# Fitting a minibinder to a phage tail assembly chaperone

How does a small helical protein hold a surface that is partly greasy and partly charged? This site, on a bacteriophage tail assembly chaperone, combines an N-terminal loop with helices where isoleucine, proline and alanine lie among lysines and acidic residues. A binder has to cover the nonpolar parts without cutting polar groups off from water or hydrogen-bond partners.

The target sequence is: MITINMPKARGIKRNQLRAERAPMLSALDVEYQQADERKSTTAKKDIAQRKQALRDVTKHPAIEAATTPDDLKSLSIDNLIIT

The starting design, an 86-residue minibinder, is: SNSSLIANVALDLILEIQNNKEVLDALDEKEMKKLASEIIAEVLKENGVEDKDDIIKIIELLYDNLEDSKKFQKVLKKIIKKVKKQ

The two are predicted to dock like this:
């Protein structure tokens, strides 16, 4: 009998999100350096908040709330980082 | 990146297998292999996956995601072997 393991499917989703966030974090590191060079405290704070949302994306409660593979597919990194 | 594509397509494939599990479970190994191969091919086509190594990784993710599914896992191993020989 075919049986799907949802905890492992959530793991697949977390790996997808880790792959997607890596270039986004790299781009934000560059933006942070540029904001620092122009002494923009406001820009640095905004960028730091966006980086933290990306670091937390694999802990988002919607991943644990997903009960089907379709639920997992519907989660996008852009939507998950919106507070 | 290919890692994100592989994960997304694997989730698509897992969903399609779940949607067809009652039909697949009723088939003997020969017919199960035929239907599973058709489902896999359709999912790969819909996602534009052509690279042999990517195809194998996607099927292996499905294989690893199965629990107590010995008959279907045996069939997936045969499909992987066929892909490797192509």
């Amino acid at each position: 009998m075919i049986t799907i393991n949802m905890p492992k499917a959530r793991g697949i989703k977390r790996n997808q999100l880790r792959a997607e966030r890596a270039p986004m974090l790299s781009a934000l590191d560059v933006e942070y350096q540029q904001a620092d060079e122009r002494k923009s405290t406001t820009a640095k704070k905004d960028i730091a908040q966006r980086k933290q949302a990306l670091r937390d994306v694999t802990k988002h409660p919607a991943i644990e709330a997903a009960t089907t593979p379709d639920d997992l597919k519907s989660l996008s990194i852009d939507n998950l980082i919106i507070t | 990146s290919n890692s994100s594509l592989i994960a997304n397509v694997a989730l698509d494939l897992i969903l399609e297998i779940q949607n067809n599990k009652e039909v697949l479970d009723a088939l003997d190994e020969k017919e199960m292999k035929k239907l599973a191969s058709e489902i896999i091919a359709e999912v790969l086509k819909e996602n534009g996956v052509e690279d042999k190594d990517d195809i194998i990784k996607i099927i292996e993710l499905l294989y690893d995601n199965l629990e107590d599914s010995k008959k279907f896992q045996k069939v997936l191993k045969k499909i992987i072997k066929k892909v490797k020989k192509q």

Every structure and binding effect described here comes from computation, not from measurement. Each mutation is made in the binder and judged against the parent sequence, the best design up to that point.

## L11->N

What happens when this leucine in helix 1 becomes an asparagine? The mutant ranks far worse. L11 rests against the target's I12 and K13, whereas with N11 the complex cannot be modelled reliably. A shorter, polar amide is probably a poor cover for the isoleucine and the hydrocarbon stem of the lysine.

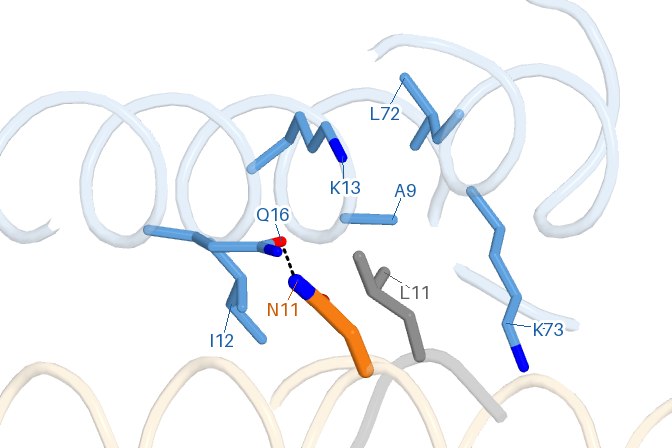
L11->N beside target I12 and K13, with the old side chain in gray, the new one in orange and target residues in blue. Here and below, any dashes link polar atoms that lie close in one sampled model; the text counts only contacts that most of the models share.

## D64->L

Can leucine replace an aspartate in helix 3? The mutation is predicted to be severely damaging. D64 hydrogen-bonds to the target's K8 through its backbone, and the mutant has no dependable docked structure. Leucine has the same backbone groups, so the contacts do not explain the loss.

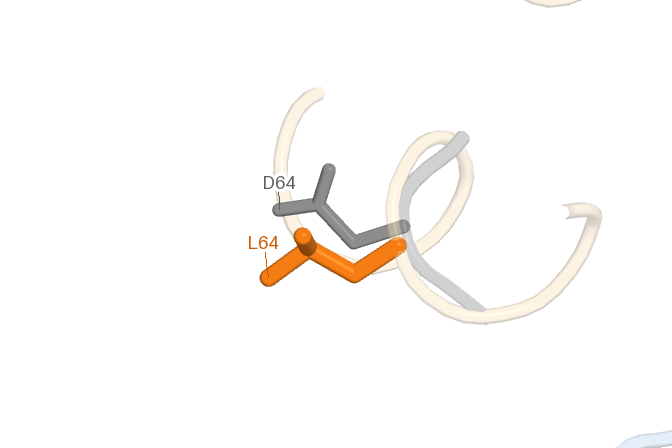
D64->L, with no target residue near enough to be drawn.

## L24->R

How does arginine fare at position 24 of helix 1? Predicted binding is much weaker. L24 lies against I2 in the target's N-terminal loop, and R24 leaves the binder's placement uncertain. A charged guanidinium group is costly to remove from water, and an isoleucine offers it nothing in return, which may account for the result.

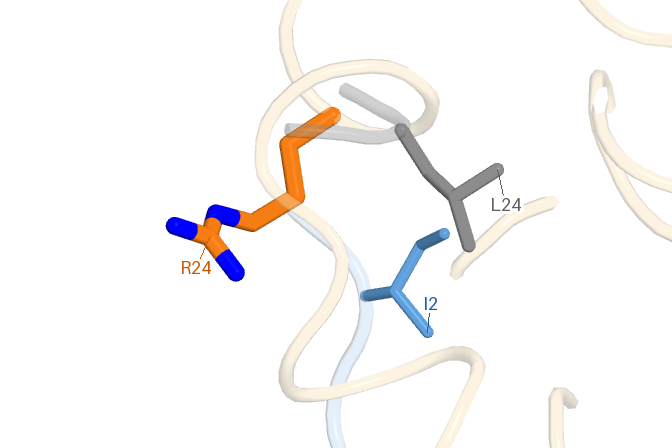
L24->R next to target I2.

## D25->F

What about an aromatic ring in place of the next residue, an aspartate? Predicted affinity decreases sharply. D25 touches the target's M1 and I2 and hydrogen-bonds to the backbone of I2. No trustworthy complex emerges with F25. Phenylalanine cannot make that side-chain hydrogen bond, so greasy neighbours may matter less here than the exposed backbone.

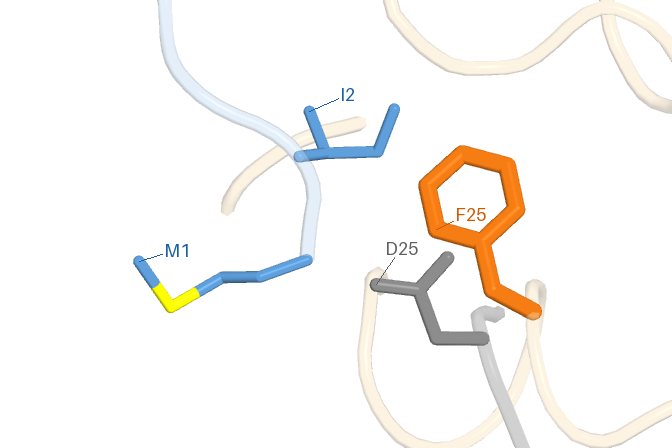
D25->F alongside target M1 and I2.

## K21->L

Does helix 1 do better with leucine than with this lysine? No, the mutant ranks worse. Both side chains reach the target's I2. Elsewhere, binder E67 gains a hydrogen bond to target N5, but binder I17 loses target I2 and binder L15 loses target P69. The branched leucine may seat the helix less well than lysine's slender chain does.

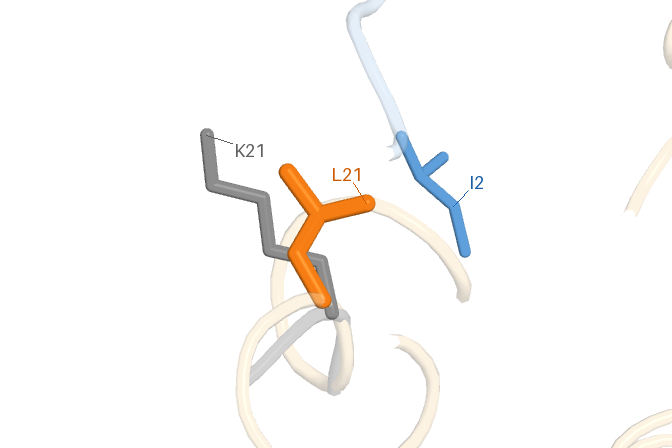
K21->L near target I2.

## L24->Y

Is tyrosine a suitable replacement for L24? Predicted binding is weaker. Y24 still meets the target's I2, so no missing contact explains the decline. Its broad, flat ring and polar hydroxyl may fit against the isoleucine less neatly than leucine does.

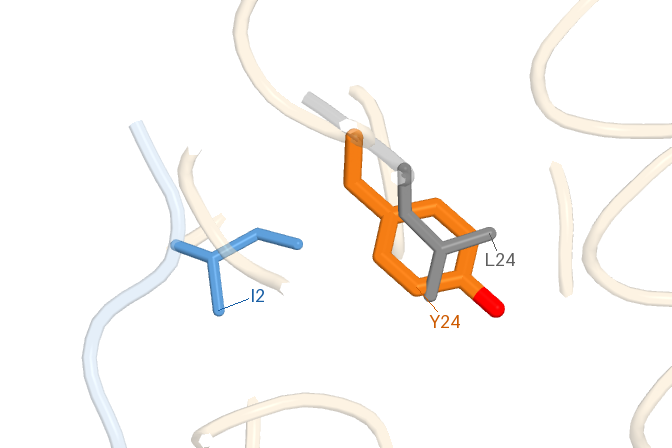
L24->Y with target I2.

## I17->R

Can position 17 in helix 1 take an arginine? The mutation is predicted to be highly damaging. I17 is another nonpolar partner of the target's I2, and with R17 the prediction settles on no convincing arrangement. As at position 24, the likely problem is a long, charged side chain where hydrocarbon meets hydrocarbon.

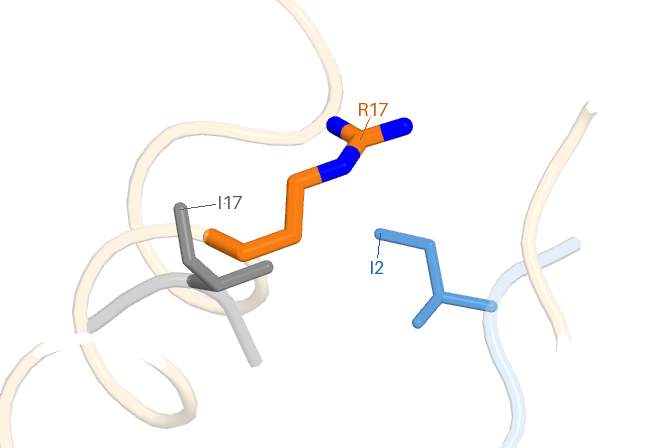
I17->R beside target I2.

## F72->Y

What does adding a hydroxyl to this ring in helix 4 do? It is predicted to be tolerated, with essentially no change in rank. Y72 contacts the target's I2 just as F72 does, and binder E67 picks up a hydrogen bond to target N5. The ring seems to be the useful part. Without a gain, the parent sequence keeps F72.

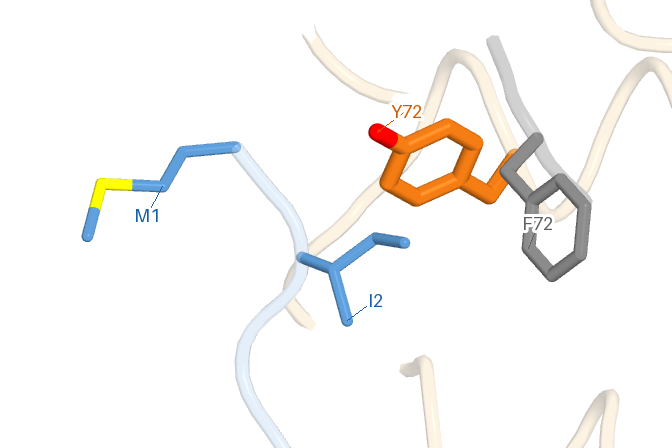
F72->Y near target M1 and I2.

## D64->V

How does valine do at position 64? The mutant ranks about the same, and D64 stays. The backbone hydrogen bond to the target's K8 gives way to a packing contact between V64 and that lysine. The negative charge therefore appears dispensable. Leucine's poor showing may reflect its longer reach, though the contacts do not establish this.

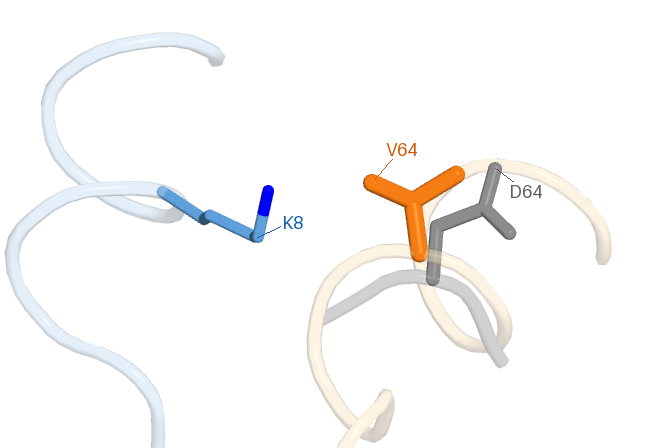
D64->V next to target K8.

## D68->F

What follows when an aspartate in the binder's loop becomes phenylalanine? Predicted binding is far weaker. D68 only grazes the target's M1, yet F68 yields no credible complex. So faint a contact does not explain the drop. One possibility is that aspartate helps shape the loop, whose residues E67 and S69 hydrogen-bond to the target's backbone.

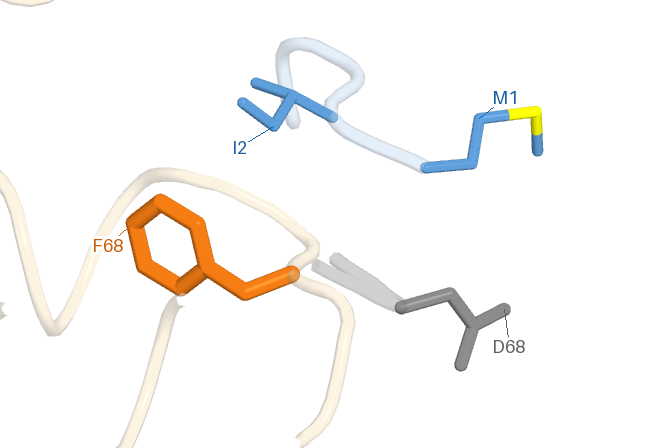
D68->F close to target M1 and I2.

## E67->K

Does reversing a charge in the same loop matter? Predicted affinity is essentially unchanged, so the parent sequence stands. Like E67, K67 leans on the target's T3 and forms a backbone-to-backbone hydrogen bond with it. Such a bond needs no particular side chain, which probably explains why either charge serves.

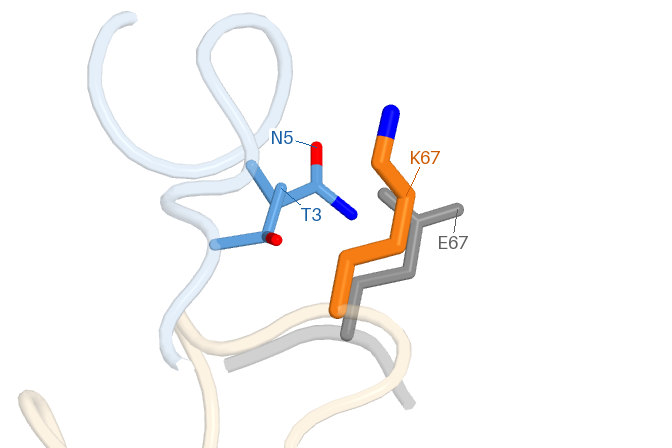
E67->K beside target T3 and N5.

## L24->K

Can lysine stand in for L24? The mutant ranks far worse. Where leucine sits against the target's I2, K24 gives no binding arrangement that can be trusted. Together with the arginine result, this suggests that a positive charge is unwelcome here, even at the end of a hydrocarbon chain.

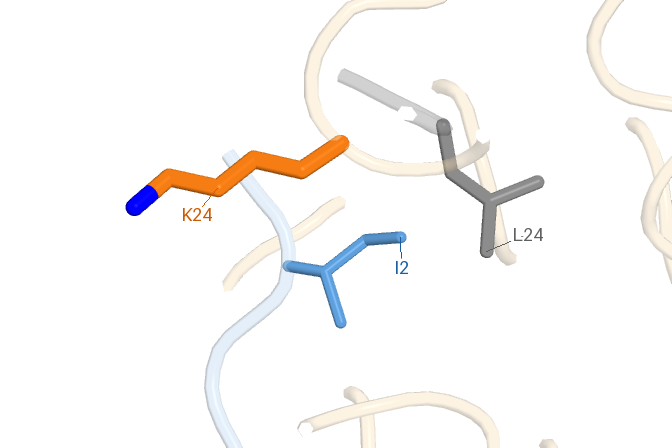
L24->K near target I2, with the mutant overlaid on the parent's pose.

## L24->M

And methionine at the same position? Predicted affinity decreases. M24 keeps the contact with target I2, but binder I17 and K21 lose theirs, and binder L11 loses target I12. New contacts from binder S4, L66 and D68, to target Q16, I2 and T3 respectively, do not make up the difference. Being nonpolar is apparently not enough: leucine's compact, branched shape seems to suit this spot better than any of the replacements tried.

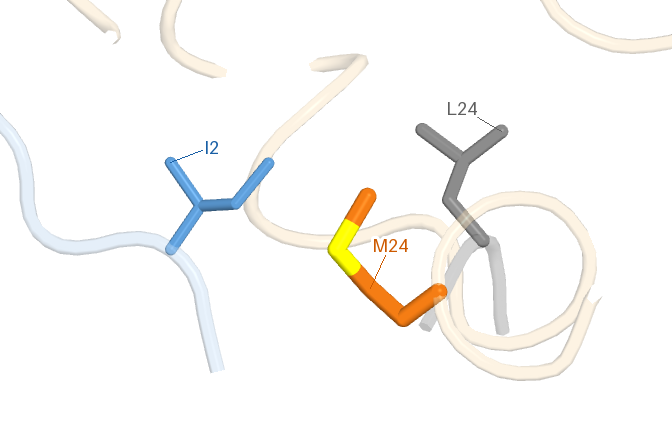
L24->M against target I2.

## A7->L

What does a larger side chain do near the start of helix 1? The mutation is predicted to be tolerated, with no clear benefit, and is not carried forward. A7 touches the target's Q16, while L7 also reaches target I12 and N15. Much of the added surface is polar, which may be why wider contact brings no better rank.

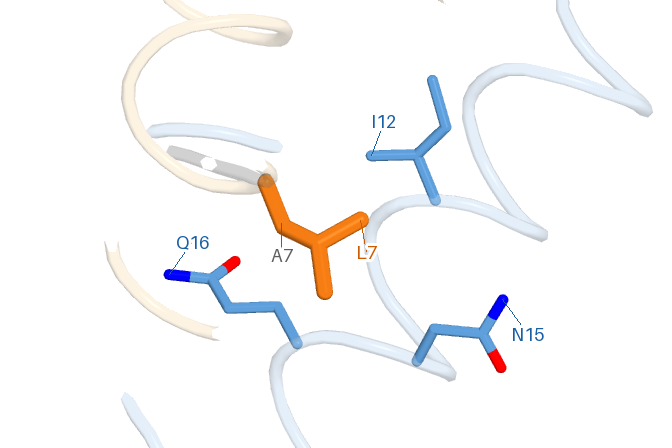
A7->L among target I12, N15 and Q16.

## N8->V

What if the neighbouring asparagine becomes valine? Predicted binding is stronger, and this mutant becomes the parent sequence. N8 hardly reaches the target's Q16, whereas V8 nestles against it. Valine plausibly covers the glutamine's methylene groups without having an amide of its own to pull out of water.

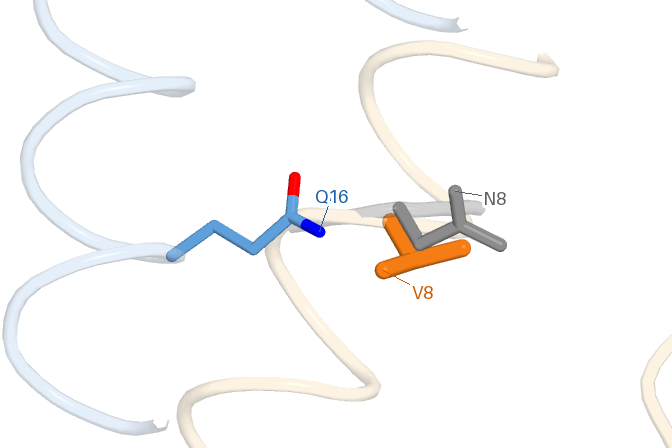
N8->V beside target Q16.

## L15->V

With V8 in place, how does a shorter side chain fare at position 15 of helix 1? The mutation is predicted to be advantageous and joins the parent sequence. L15 contacts the target's P69 and D70, and V15 keeps both while adding target K73. A smaller residue touching more of the target hints that leucine is too bulky for a close approach.

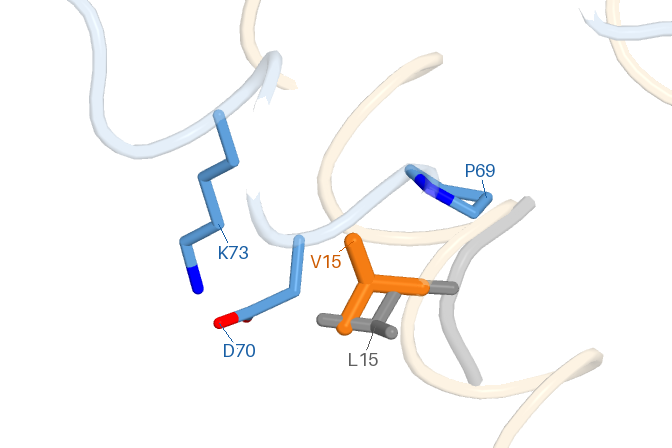
L15->V facing target P69, D70 and K73.

## V15->A

What comes of trimming that side chain to alanine? Predicted affinity increases again, and A15 is carried forward. It retains only target P69, giving up D70 and K73, so valine's extra contact is evidently not essential. Meanwhile, binder L11 gains target A9, binder Q18 gains target I4, and binder N19 forms a hydrogen bond to target D70. Both steps fit the inference that less bulk here lets the helix settle, with the acidic D70 now meeting a polar partner.

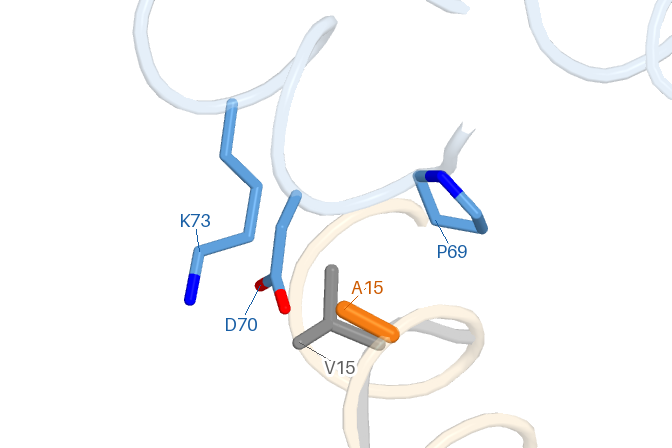
V15->A near target P69, D70 and K73.

## Q18->H

Can histidine replace this glutamine in helix 1? The mutant ranks about level with the parent sequence, which keeps Q18. Both residues lie against the target's I4 and P69. These two polar side chains of similar size seem to cover the patch equally well.

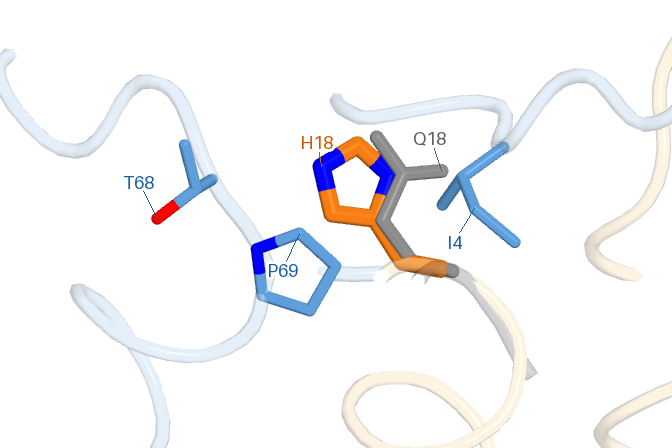
Q18->H beside target I4, T68 and P69.

## What this target asks of a binder

The best design overall carries N8->V/L15->A. It ranks far better than the starting design, and its interface is predicted with confidence.

Its sequence is: SNSSLIAVVALDLIAEIQNNKEVLDALDEKEMKKLASEIIAEVLKENGVEDKDDIIKIIELLYDNLEDSKKFQKVLKKIIKKVKKQ

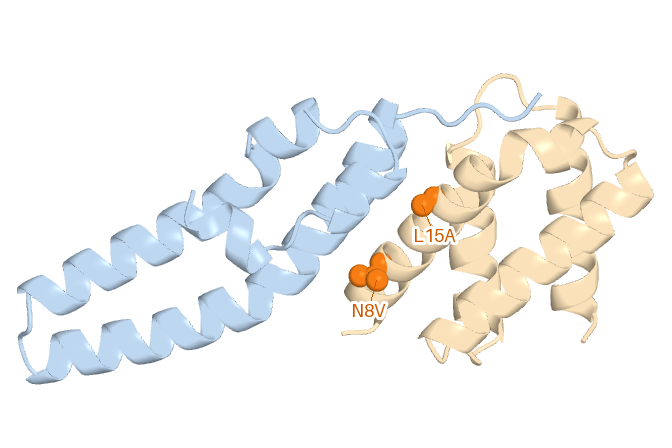
The whole final complex, with the target in pale blue, the binder in pale orange and the side chains that differ from the start as orange spheres.

The predictions favor a snug, largely nonpolar wrap around the target's I2, supplied by binder I17, K21, L24 and F72. Leucine is preferred at 24 and lysine over leucine at 21, while either phenylalanine or tyrosine serves at 72. Positive charge at 17 or 24 is best avoided.

The backbone of that target loop is met by hydrogen bonds from binder D25, N65, E67 and S69. The predictions favor aspartate over phenylalanine at both 25 and 68, and accept either charge at 67.

Against the target's helices, they favor leucine over asparagine at binder position 11, covering target A9, I12 and K13, and valine at 8, against target Q16. Position 15 does best with a small side chain next to target P69. Nearby, binder N19 hydrogen-bonds to target D70 and binder D12 forms a salt bridge with target K73, though neither is tested by mutation.

Binder positions 7 and 18 allow some variation, and 64 accepts valine but not leucine. Across the site, the predictions favor side chains sized to the available space, and added bulk alone brings no gain.